# Shaping a nanobody against an RNA polymerase alpha C-terminal domain protein

The target was a Paenibacillus protein containing an RNA polymerase alpha subunit C-terminal domain, and the sequence used may be just one domain of it. The site lay across short helices and their connecting loops, where hydrophobic side chains sat among charged ones. All structures and binding outcomes here are computational predictions, not measured results.

Target sequence: MMMSDVSVFQPLKTNFSISSECLGKDITFLLEISGPDYDEGATLKLVNTLRRNGFSTIEDVVSVSAKRIQLLKWIGDKSFTQLLVLLKKAERN

Starting nanobody sequence: EVQLVESGGGLVQAGGSLRLSCAASGFTVSDYVMTWYRQAPGKEREWVAAITRGGDTLYADSVKGRFTISRDNSKNTVYLQMNSLKPEDTAVYYCNVFLWDSRNYGTSYWGQGTQVTVSS

The two are predicted to dock like this:
Amino acid sequence: MMMSDVSVFQPLKTNFSISSECLGKDITFLLEISGPDYDEGATLKLVNTLRRNGFSTIEDVVSVSAKRIQLLKWIGDKSFTQLLVLLKKAERN
Amino acid sequence: EVQLVESGGGLVQAGGSLRLSCAASGFTVSDYVMTWYRQAPGKEREWVAAITRGGDTLYADSVKGRFTISRDNSKNTVYLQMNSLKPEDTAVYYCNVFLWDSRNYGTSYWGQGTQVTVSS
């Protein structure tokens, strides 16, 4: 559904329909919406990594490109994939 | 039915302490991430602290070292211990949970809030 060659250089929010209310929430919202099907430990690591890299809100995260997030310190492929899945869930807020 | 009821707010002098409670019903607090937010007059609601299902805690930078979130599963209640209070902590404090159903749909539930006022 996402991550075409062109889309990786556009801000993530161009690929997701996230409400204004959700955009203002802290990145801990990713933990809130992760259900029992997700490894909470991995989601916690993702949130901590984003905060260490200066991201505080959902808006901060989706205002940069997928490519820029993939280049962050300590971000691996699994963490990045998990972020995309959680952003898709956030659209349903 | 799902309810969150905050209590424990009040008027306190700077440097003082308060303990907020969030009594939950209609769900089990240890099954979800539980969160405290606050809203000062004329400002947007601000995330304060969270406790994960596994019991890990997270805090906003402005409250680290002063606030402690915890829960008592036997009472289905979440707490926010607030120490070294500052006038800047003056706000209505809200407890929040995002409840996820089996259809991958979720809803945020908020309590009505409890007022904390810190005088200098």

Residues are numbered sequentially along each chain, not by an antibody scheme. Replacements were always made in the binder, and target residues are identified as such. Each trial was built on and compared with the reference, meaning the best design so far.

At the start, the binder's CDR2 loop gripped target Glu40 through Thr52, Arg53 and Gly54, while its Leu58 lay against target Leu31 and Leu44. In CDR3, Phe98 and Trp100 met target Ile33, and framework Trp47 rested against target Asp26, Thr28 and Arg51.

## CDR1 and the surface around target Glu32

In trial 1, Val33→Leu + Phe98→Leu was expected to hurt binding greatly. Leucine at CDR1 position 33 reached target Leu31 and Glu32, just as valine had. At position 98, leucine kept target Glu32 and Ile33 but lost Phe29. A broad aromatic ring may cover this patch better, although the extra bulk at position 33 could also have mattered.

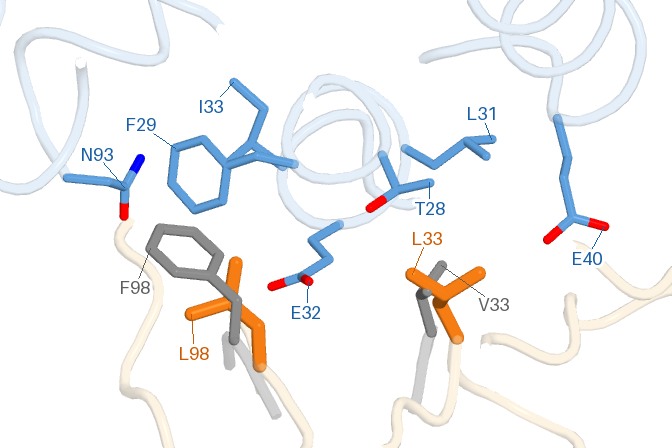
Val33→Leu and Phe98→Leu near target Phe29, Leu31, Glu32 and Ile33, with old side chains gray, new ones orange and target residues blue. Each close-up shows one of several predicted models, with close polar atoms joined by dashes; the discussion ignores those that don't recur across predictions.

Trial 2, Val33→Asn + Asp56→Leu + Asn104→Tyr, was also expected to hurt severely. Binder Asn33 traded nonpolar contact for hydrogen bonds to target Ser34 and the Leu31 backbone, while binder Leu56 stayed against target Leu44. The new tyrosine gave up a hydrogen bond to target Lys89, meeting Arg92 and the Asn93 backbone instead. Elsewhere, binder Arg53 lost its salt bridge to target Glu40. The new hydrogen bonds apparently did not repay such losses.

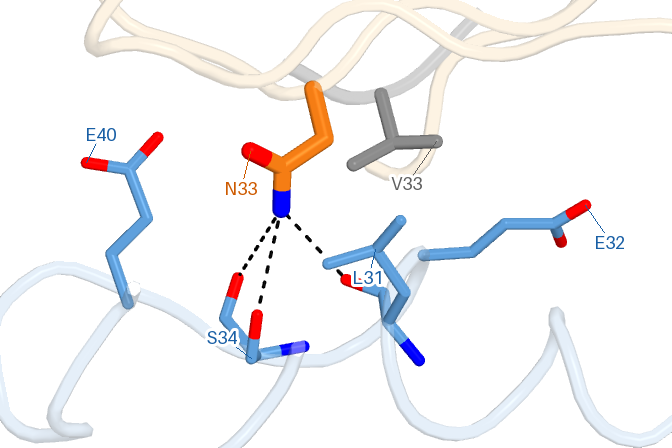
Val33→Asn beside target Leu31, Glu32 and Ser34.

## CDR2 and target Glu40 and Leu44

A large penalty was predicted for trial 3, Thr52→Val + Arg53→Thr + Asp56→Asn, and the binder could not be placed reliably. Valine lacks the hydroxyl with which Thr52 had bonded to target Glu40, and threonine lacks the charge behind Arg53's salt bridge to it. Removing both partners of that carboxylate was a plausible cause, but the change beside target Leu44 could not be judged separately.

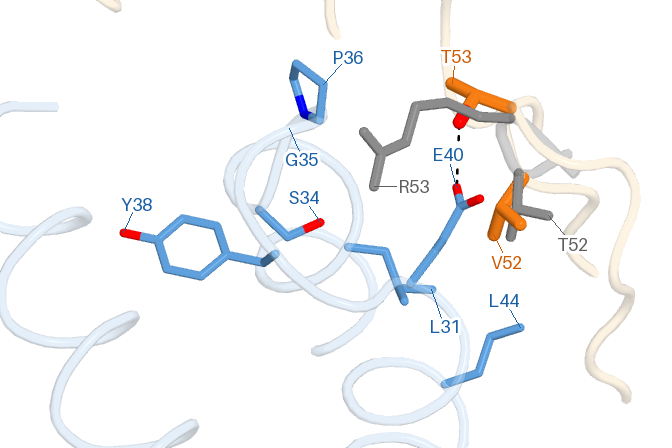
Thr52→Val and Arg53→Thr near target Gly35, Pro36 and Glu40.

Thr52→Gln + Arg103→Lys, in trial 4, was expected to hurt badly and left the binding mode uncertain. Binder Arg103 had only grazed target Arg92, and lysine preserved its charge, so suspicion fell more on position 52. Glutamine can donate hydrogen bonds, but may be too long to do so where threonine met target Glu40.

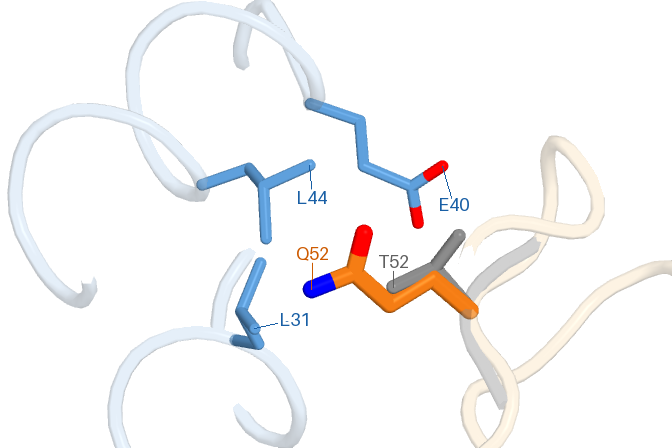
Thr52→Gln, overlaid on the earlier design's pose, near target Leu31, Glu40 and Leu44.

Trial 5 combined Asp56→Glu + Leu58→Ser + Phe98→Glu and was expected to hurt greatly. No dependable complex emerged. Serine removed most of the side chain that had covered target Leu31 and Leu44, and the longer acid at position 56 remained near that patch. Glutamate at 98 brought negative charge to where a ring had touched target Glu32, inviting repulsion.

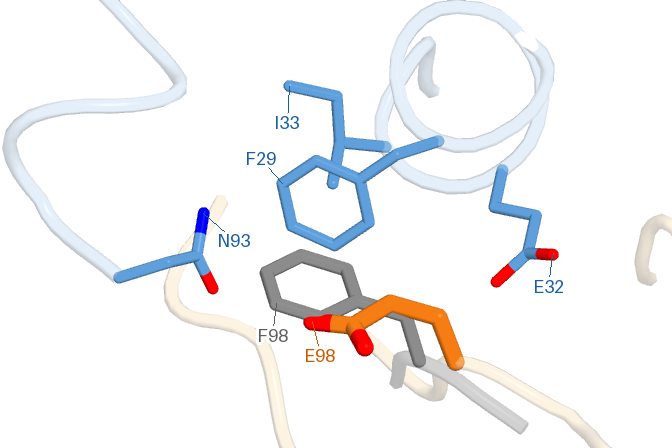
Phe98→Glu near target Phe29, Glu32 and Ile33.

For trial 6, Thr52→Met + Gly54→Lys + Asn104→Tyr, the prediction was again much weaker binding, with no settled orientation. Methionine could not reproduce threonine's hydrogen bond to target Glu40, and the binder also lost the asparagine that had bonded to target Lys89. Gly54 had reached target Glu40 through its backbone, so the effect of adding a side chain there was unclear.

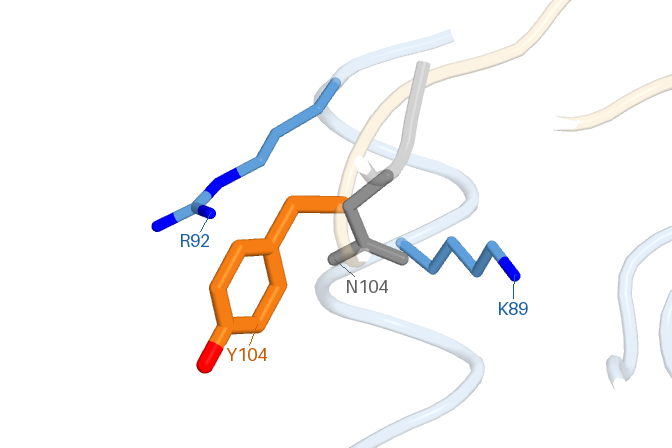
Asn104→Tyr beside target Lys89 and Arg92.

Arg53→Ala + Leu58→Val was expected to hurt heavily in trial 7, whose docking was unreliable. Alanine could offer neither arginine's salt bridge to target Glu40 nor its side-chain reach toward Gly35. Valine remained hydrophobic, but was shorter than the leucine that had spanned target Leu31 and Leu44. Either truncation might have loosened CDR2.

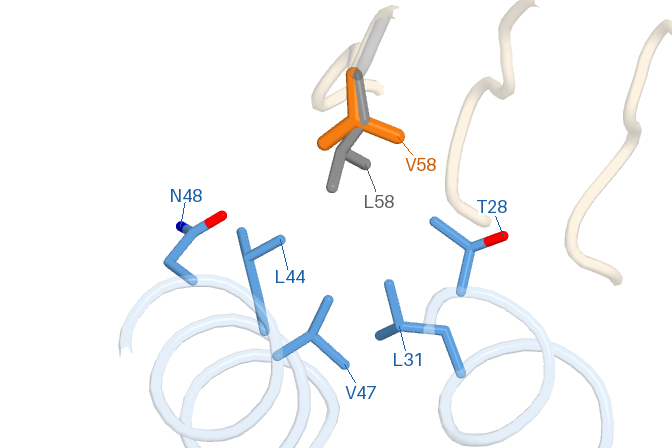
Leu58→Val, overlaid on the earlier design's pose, near target Thr28, Leu31 and Leu44.

In trial 8, Leu58→Asn + Ser108→Ala was expected to do substantial harm, and the binder's position was unresolved. Asparagine is close to leucine in size, but its polar amide is a poor chemical match for target Leu31 and Leu44. Alanine also removed the CDR3 hydroxyl that had bonded to target Lys25.

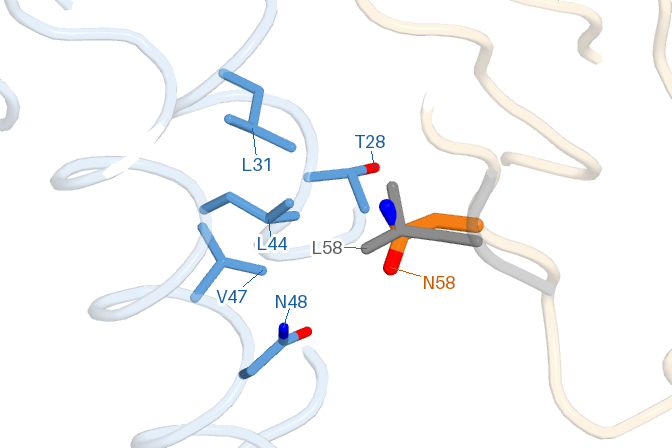
Leu58→Asn near target Leu31, Leu44 and Asn48.

## CDR3 and CDR2 across the site

Trial 9, Phe98→Tyr + Tyr105→Arg, was expected to help. Binder Tyr98 kept a ring against target Glu32 and Ile33 and added a hydrogen bond to Asn93, although contact with Phe29 lapsed. Binder Arg105 found no steady partner, whereas tyrosine had leaned on target Arg92. The binder's Thr35 and Tyr37 also settled against target Glu32. An aromatic ring with a polar tip may suit position 98, but its contribution was not isolated. Both replacements entered the reference.

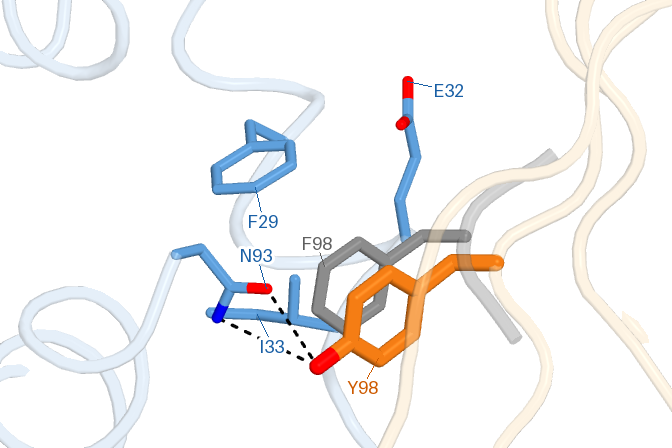
Phe98→Tyr among target Phe29, Glu32, Ile33 and Asn93.

Trial 10, Arg53→His + Gly54→Arg + Tyr98→Ser, was expected to hurt greatly and gave no trustworthy arrangement. Histidine, shorter and mostly neutral, was unlikely to preserve the salt bridge to target Glu40, while serine stripped away the ring lying against target Glu32 and Ile33. These losses obscured any effect of arginine at position 54, where the backbone had bonded to target Glu40.

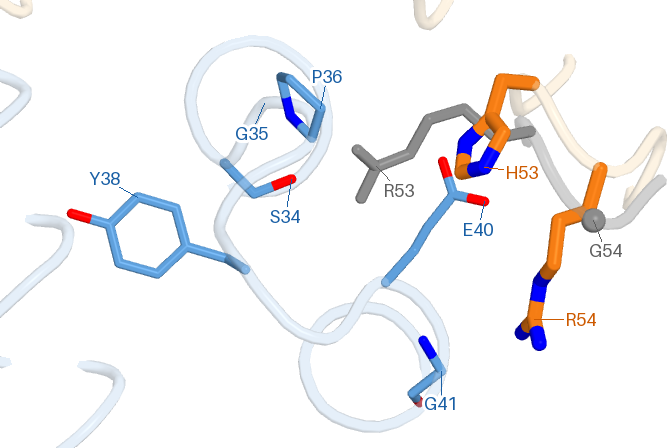
Arg53→His and Gly54→Arg near target Gly35, Pro36 and Glu40.

In trial 11, Asp56→Asn + Arg103→Ala + Asn104→Ser was expected to help. Binder Asn56 still touched target Leu44 and now bonded to Glu40, plausibly because an amide can donate a hydrogen bond where aspartate would repel. Its presence in trial 3 suggested that it could not make up for losing Thr52 and Arg53.

Position 103 had no steady contact before or after, and Ser104 gave up the bond to target Lys89. Binder Tyr37 left target Glu32 for the Asp26 backbone, and binder Asn96 bonded to target Lys25. All three replacements were carried forward.

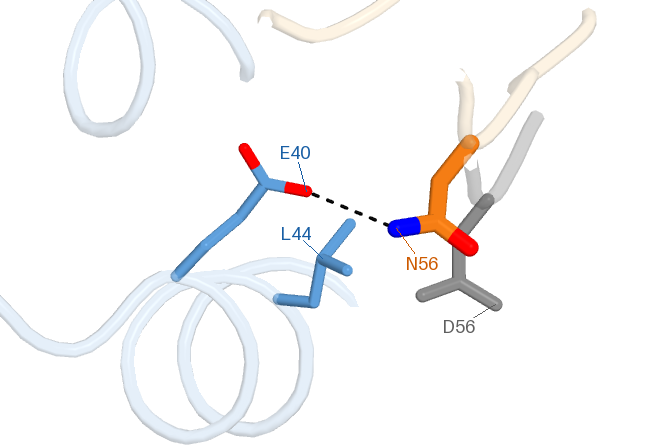
Asp56→Asn beside target Glu40 and Leu44.

Arg53→Tyr + Asn96→Tyr + Ala103→Asp + Arg105→Gln, in trial 12, was expected to hurt, though less than the earlier setbacks. Binder Arg53 only brushed the target in this reference, whereas tyrosine lay against target Gly35, Pro36 and Glu40 and bonded to Ser34 and the Gly35 backbone. In the binder's CDR3, Tyr96 kept the bond to target Lys25, Gln105 drew closer to target Asn93, and Asp103 had no steady partner.

Binder Tyr37 lost its bond to the target Asp26 backbone, but the contacts did not clearly explain the result. Removing two positive charges and adding a negative one may have been unfavorable at a site bearing several acids.

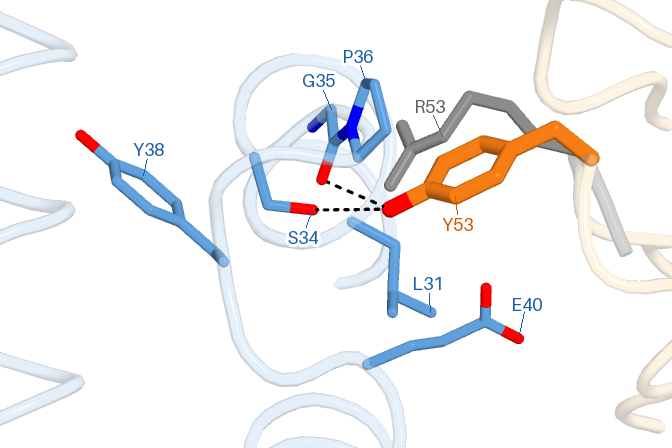
Arg53→Tyr near target Ser34, Gly35, Pro36 and Glu40.

Trial 13 introduced Asp31→Ser + Tyr32→Asn + Gly54→Arg + Trp100→Phe and was expected to help. Neither CDR1 position held a steady contact before or after. Binder Arg54 kept the backbone bond to target Glu40 and also rested against that residue, showing that glycine was not required. Binder Phe100 fitted against target Ile33 and Lys89, whereas tryptophan had by then only skimmed Glu32 and Ile33.

Binder Arg53 also gained bonds to the backbone of target Leu31 and Glu32. A better-seated ring and a more positive binder could both have contributed. The reference took all four replacements.

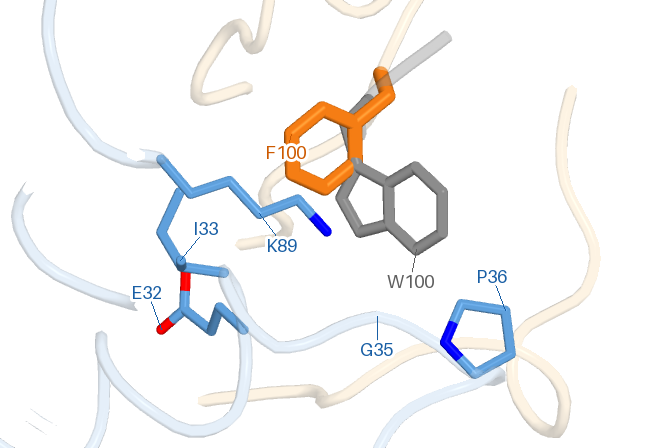
Trp100→Phe near target Glu32, Ile33 and Lys89.

## Target Leu44 and the edges of the site

Trial 14, Asn56→His + Leu58→Ile + Arg105→Tyr, was expected to hurt greatly. Binder His56 and Ile58 both still touched target Leu44, but histidine lost the hydrogen bond to Glu40. Binder Tyr105 met target Arg92 instead of Asn93. Binder Arg53 regained its salt bridge to target Glu40 while losing the Leu31 backbone, and binder Tyr37 moved from target Lys25 and Asp26 to Glu32. Even conservative changes, it seemed, could accompany a costly rearrangement.

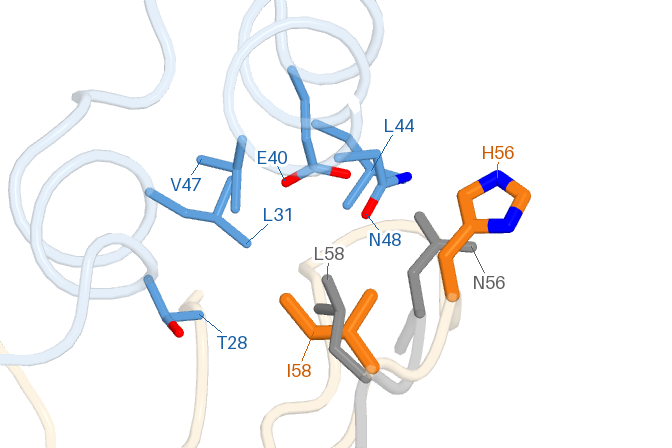
Asn56→His and Leu58→Ile near target Leu31, Glu40 and Leu44.

With Arg53→Leu + Arg54→Asn, trial 15 was expected to hurt severely and produced no credible placement. Leucine had no side-chain donors to replace arginine's bonds to the backbone of target Leu31 and Glu32. Together, the replacements also removed both positive charges beside target Glu40, probably weakening the loop's attraction to it.

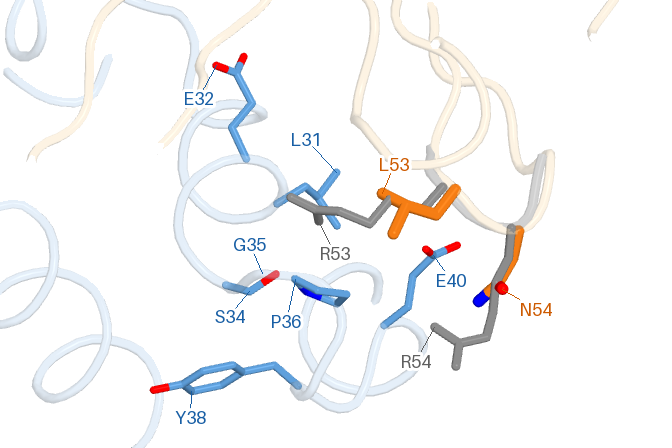
Arg53→Leu and Arg54→Asn, overlaid on the earlier design's pose, near target Leu31, Glu32 and Glu40.

A steep loss was predicted for Val33→Asn + Thr52→Tyr + Leu58→Ser in trial 16, and the complex was poorly defined. Polar side chains replaced the nonpolar ones that had met target Leu31, Glu32 and Leu44. Tyrosine retained a hydroxyl at position 52, but probably held it too far out to copy threonine's bond to target Glu40.

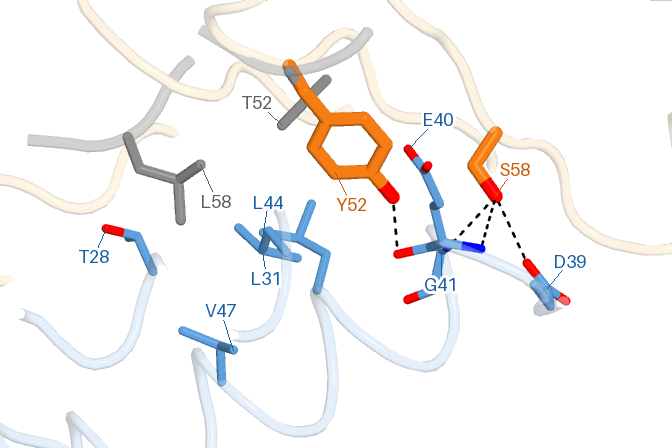
Thr52→Tyr and Leu58→Ser near target Leu31, Glu40 and Leu44.

In trial 17, Leu58→Val + Asn96→Phe was expected to hurt greatly. Binder Val58 still reached target Leu44, but Phe96 could not bond to target Lys25 and lay against Glu32 instead. As in trial 14, binder Tyr37 left target Lys25 and Asp26 for Glu32, and binder Arg53 lost the target Leu31 backbone. Both trials put a β-branched residue at position 58, which may have shifted the binder, though neither tested it alone.

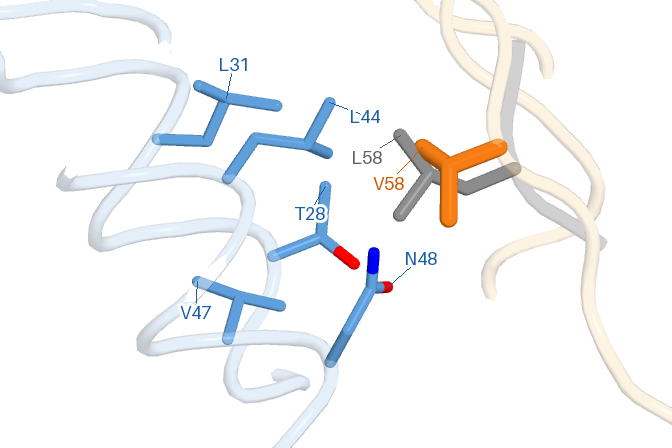
Leu58→Val near target Thr28, Leu31 and Leu44.

Trial 18, Arg54→Pro + Tyr98→Leu + Ser104→Lys + Ser108→Leu, was expected to hurt badly, leaving the binder without a convincing position. Proline lacks the backbone NH that position 54 would need to bond to target Glu40. The leucines removed the ring covering target Phe29, Glu32 and Ile33 and the hydroxyl now bonded to target Glu21. Position 104 had no steady contact to lose.

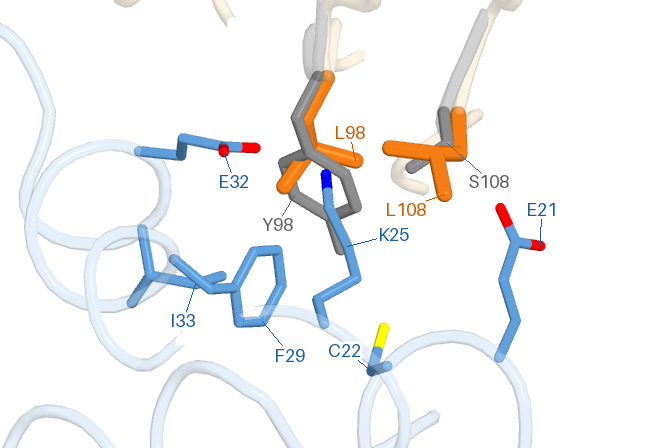
Tyr98→Leu and Ser108→Leu, overlaid on the earlier design's pose, near target Glu21, Phe29, Glu32 and Ile33.

## The interface as a whole

The best design overall was that of trial 13, which also carried the replacements of trials 9 and 11. It was predicted to bind far better than the starting nanobody, and its interface was modelled with confidence.

Final sequence: EVQLVESGGGLVQAGGSLRLSCAASGFTVSSNVMTWYRQAPGKEREWVAAITRRGNTLYADSVKGRFTISRDNSKNTVYLQMNSLKPEDTAVYYCNVYLFDSASRGTSYWGQGTQVTVSS

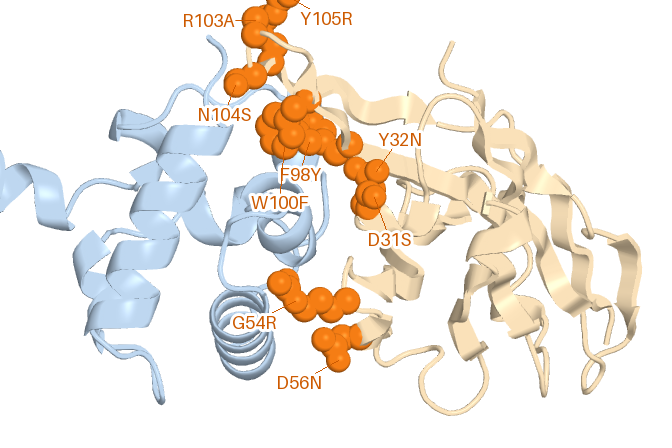
The whole final complex, with the target pale blue, the binder pale orange and side chains that differ from the start as orange spheres.

Because every trial changed several residues, the preferences at single positions remained inferences. The predictions favored a CDR2 rich in hydrogen-bond donors around target Glu40: a small hydroxyl in Thr52, a backbone NH and positive side chain in Arg54, and a neutral amide in Asn56. Binder Arg53 supplied a long, charged donor that reached the backbone of target Leu31 and Glu32.

They also favored nonpolar cover, with binder Val33 against target Leu31 and Glu32, binder Leu58 against target Leu44, and the aromatic rings of binder Tyr98 and Phe100 around target Ile33. At the edge, the binder's Tyr37, Asn96, Ser108 and Trp110 offered polar groups to target Glu21, Lys25 and the Asp26 backbone, with binder Trp47 resting alongside. Binder positions 31, 32, 103 and 104 accepted smaller side chains and made no steady contact.

The predictions disfavored every combination that replaced the binder's Val33, Thr52, Arg53 or Leu58, or removed the ring at position 98. They suggested avoiding added negative charge near target Glu32 and Glu40, and new contacts gained at the expense of this central fit.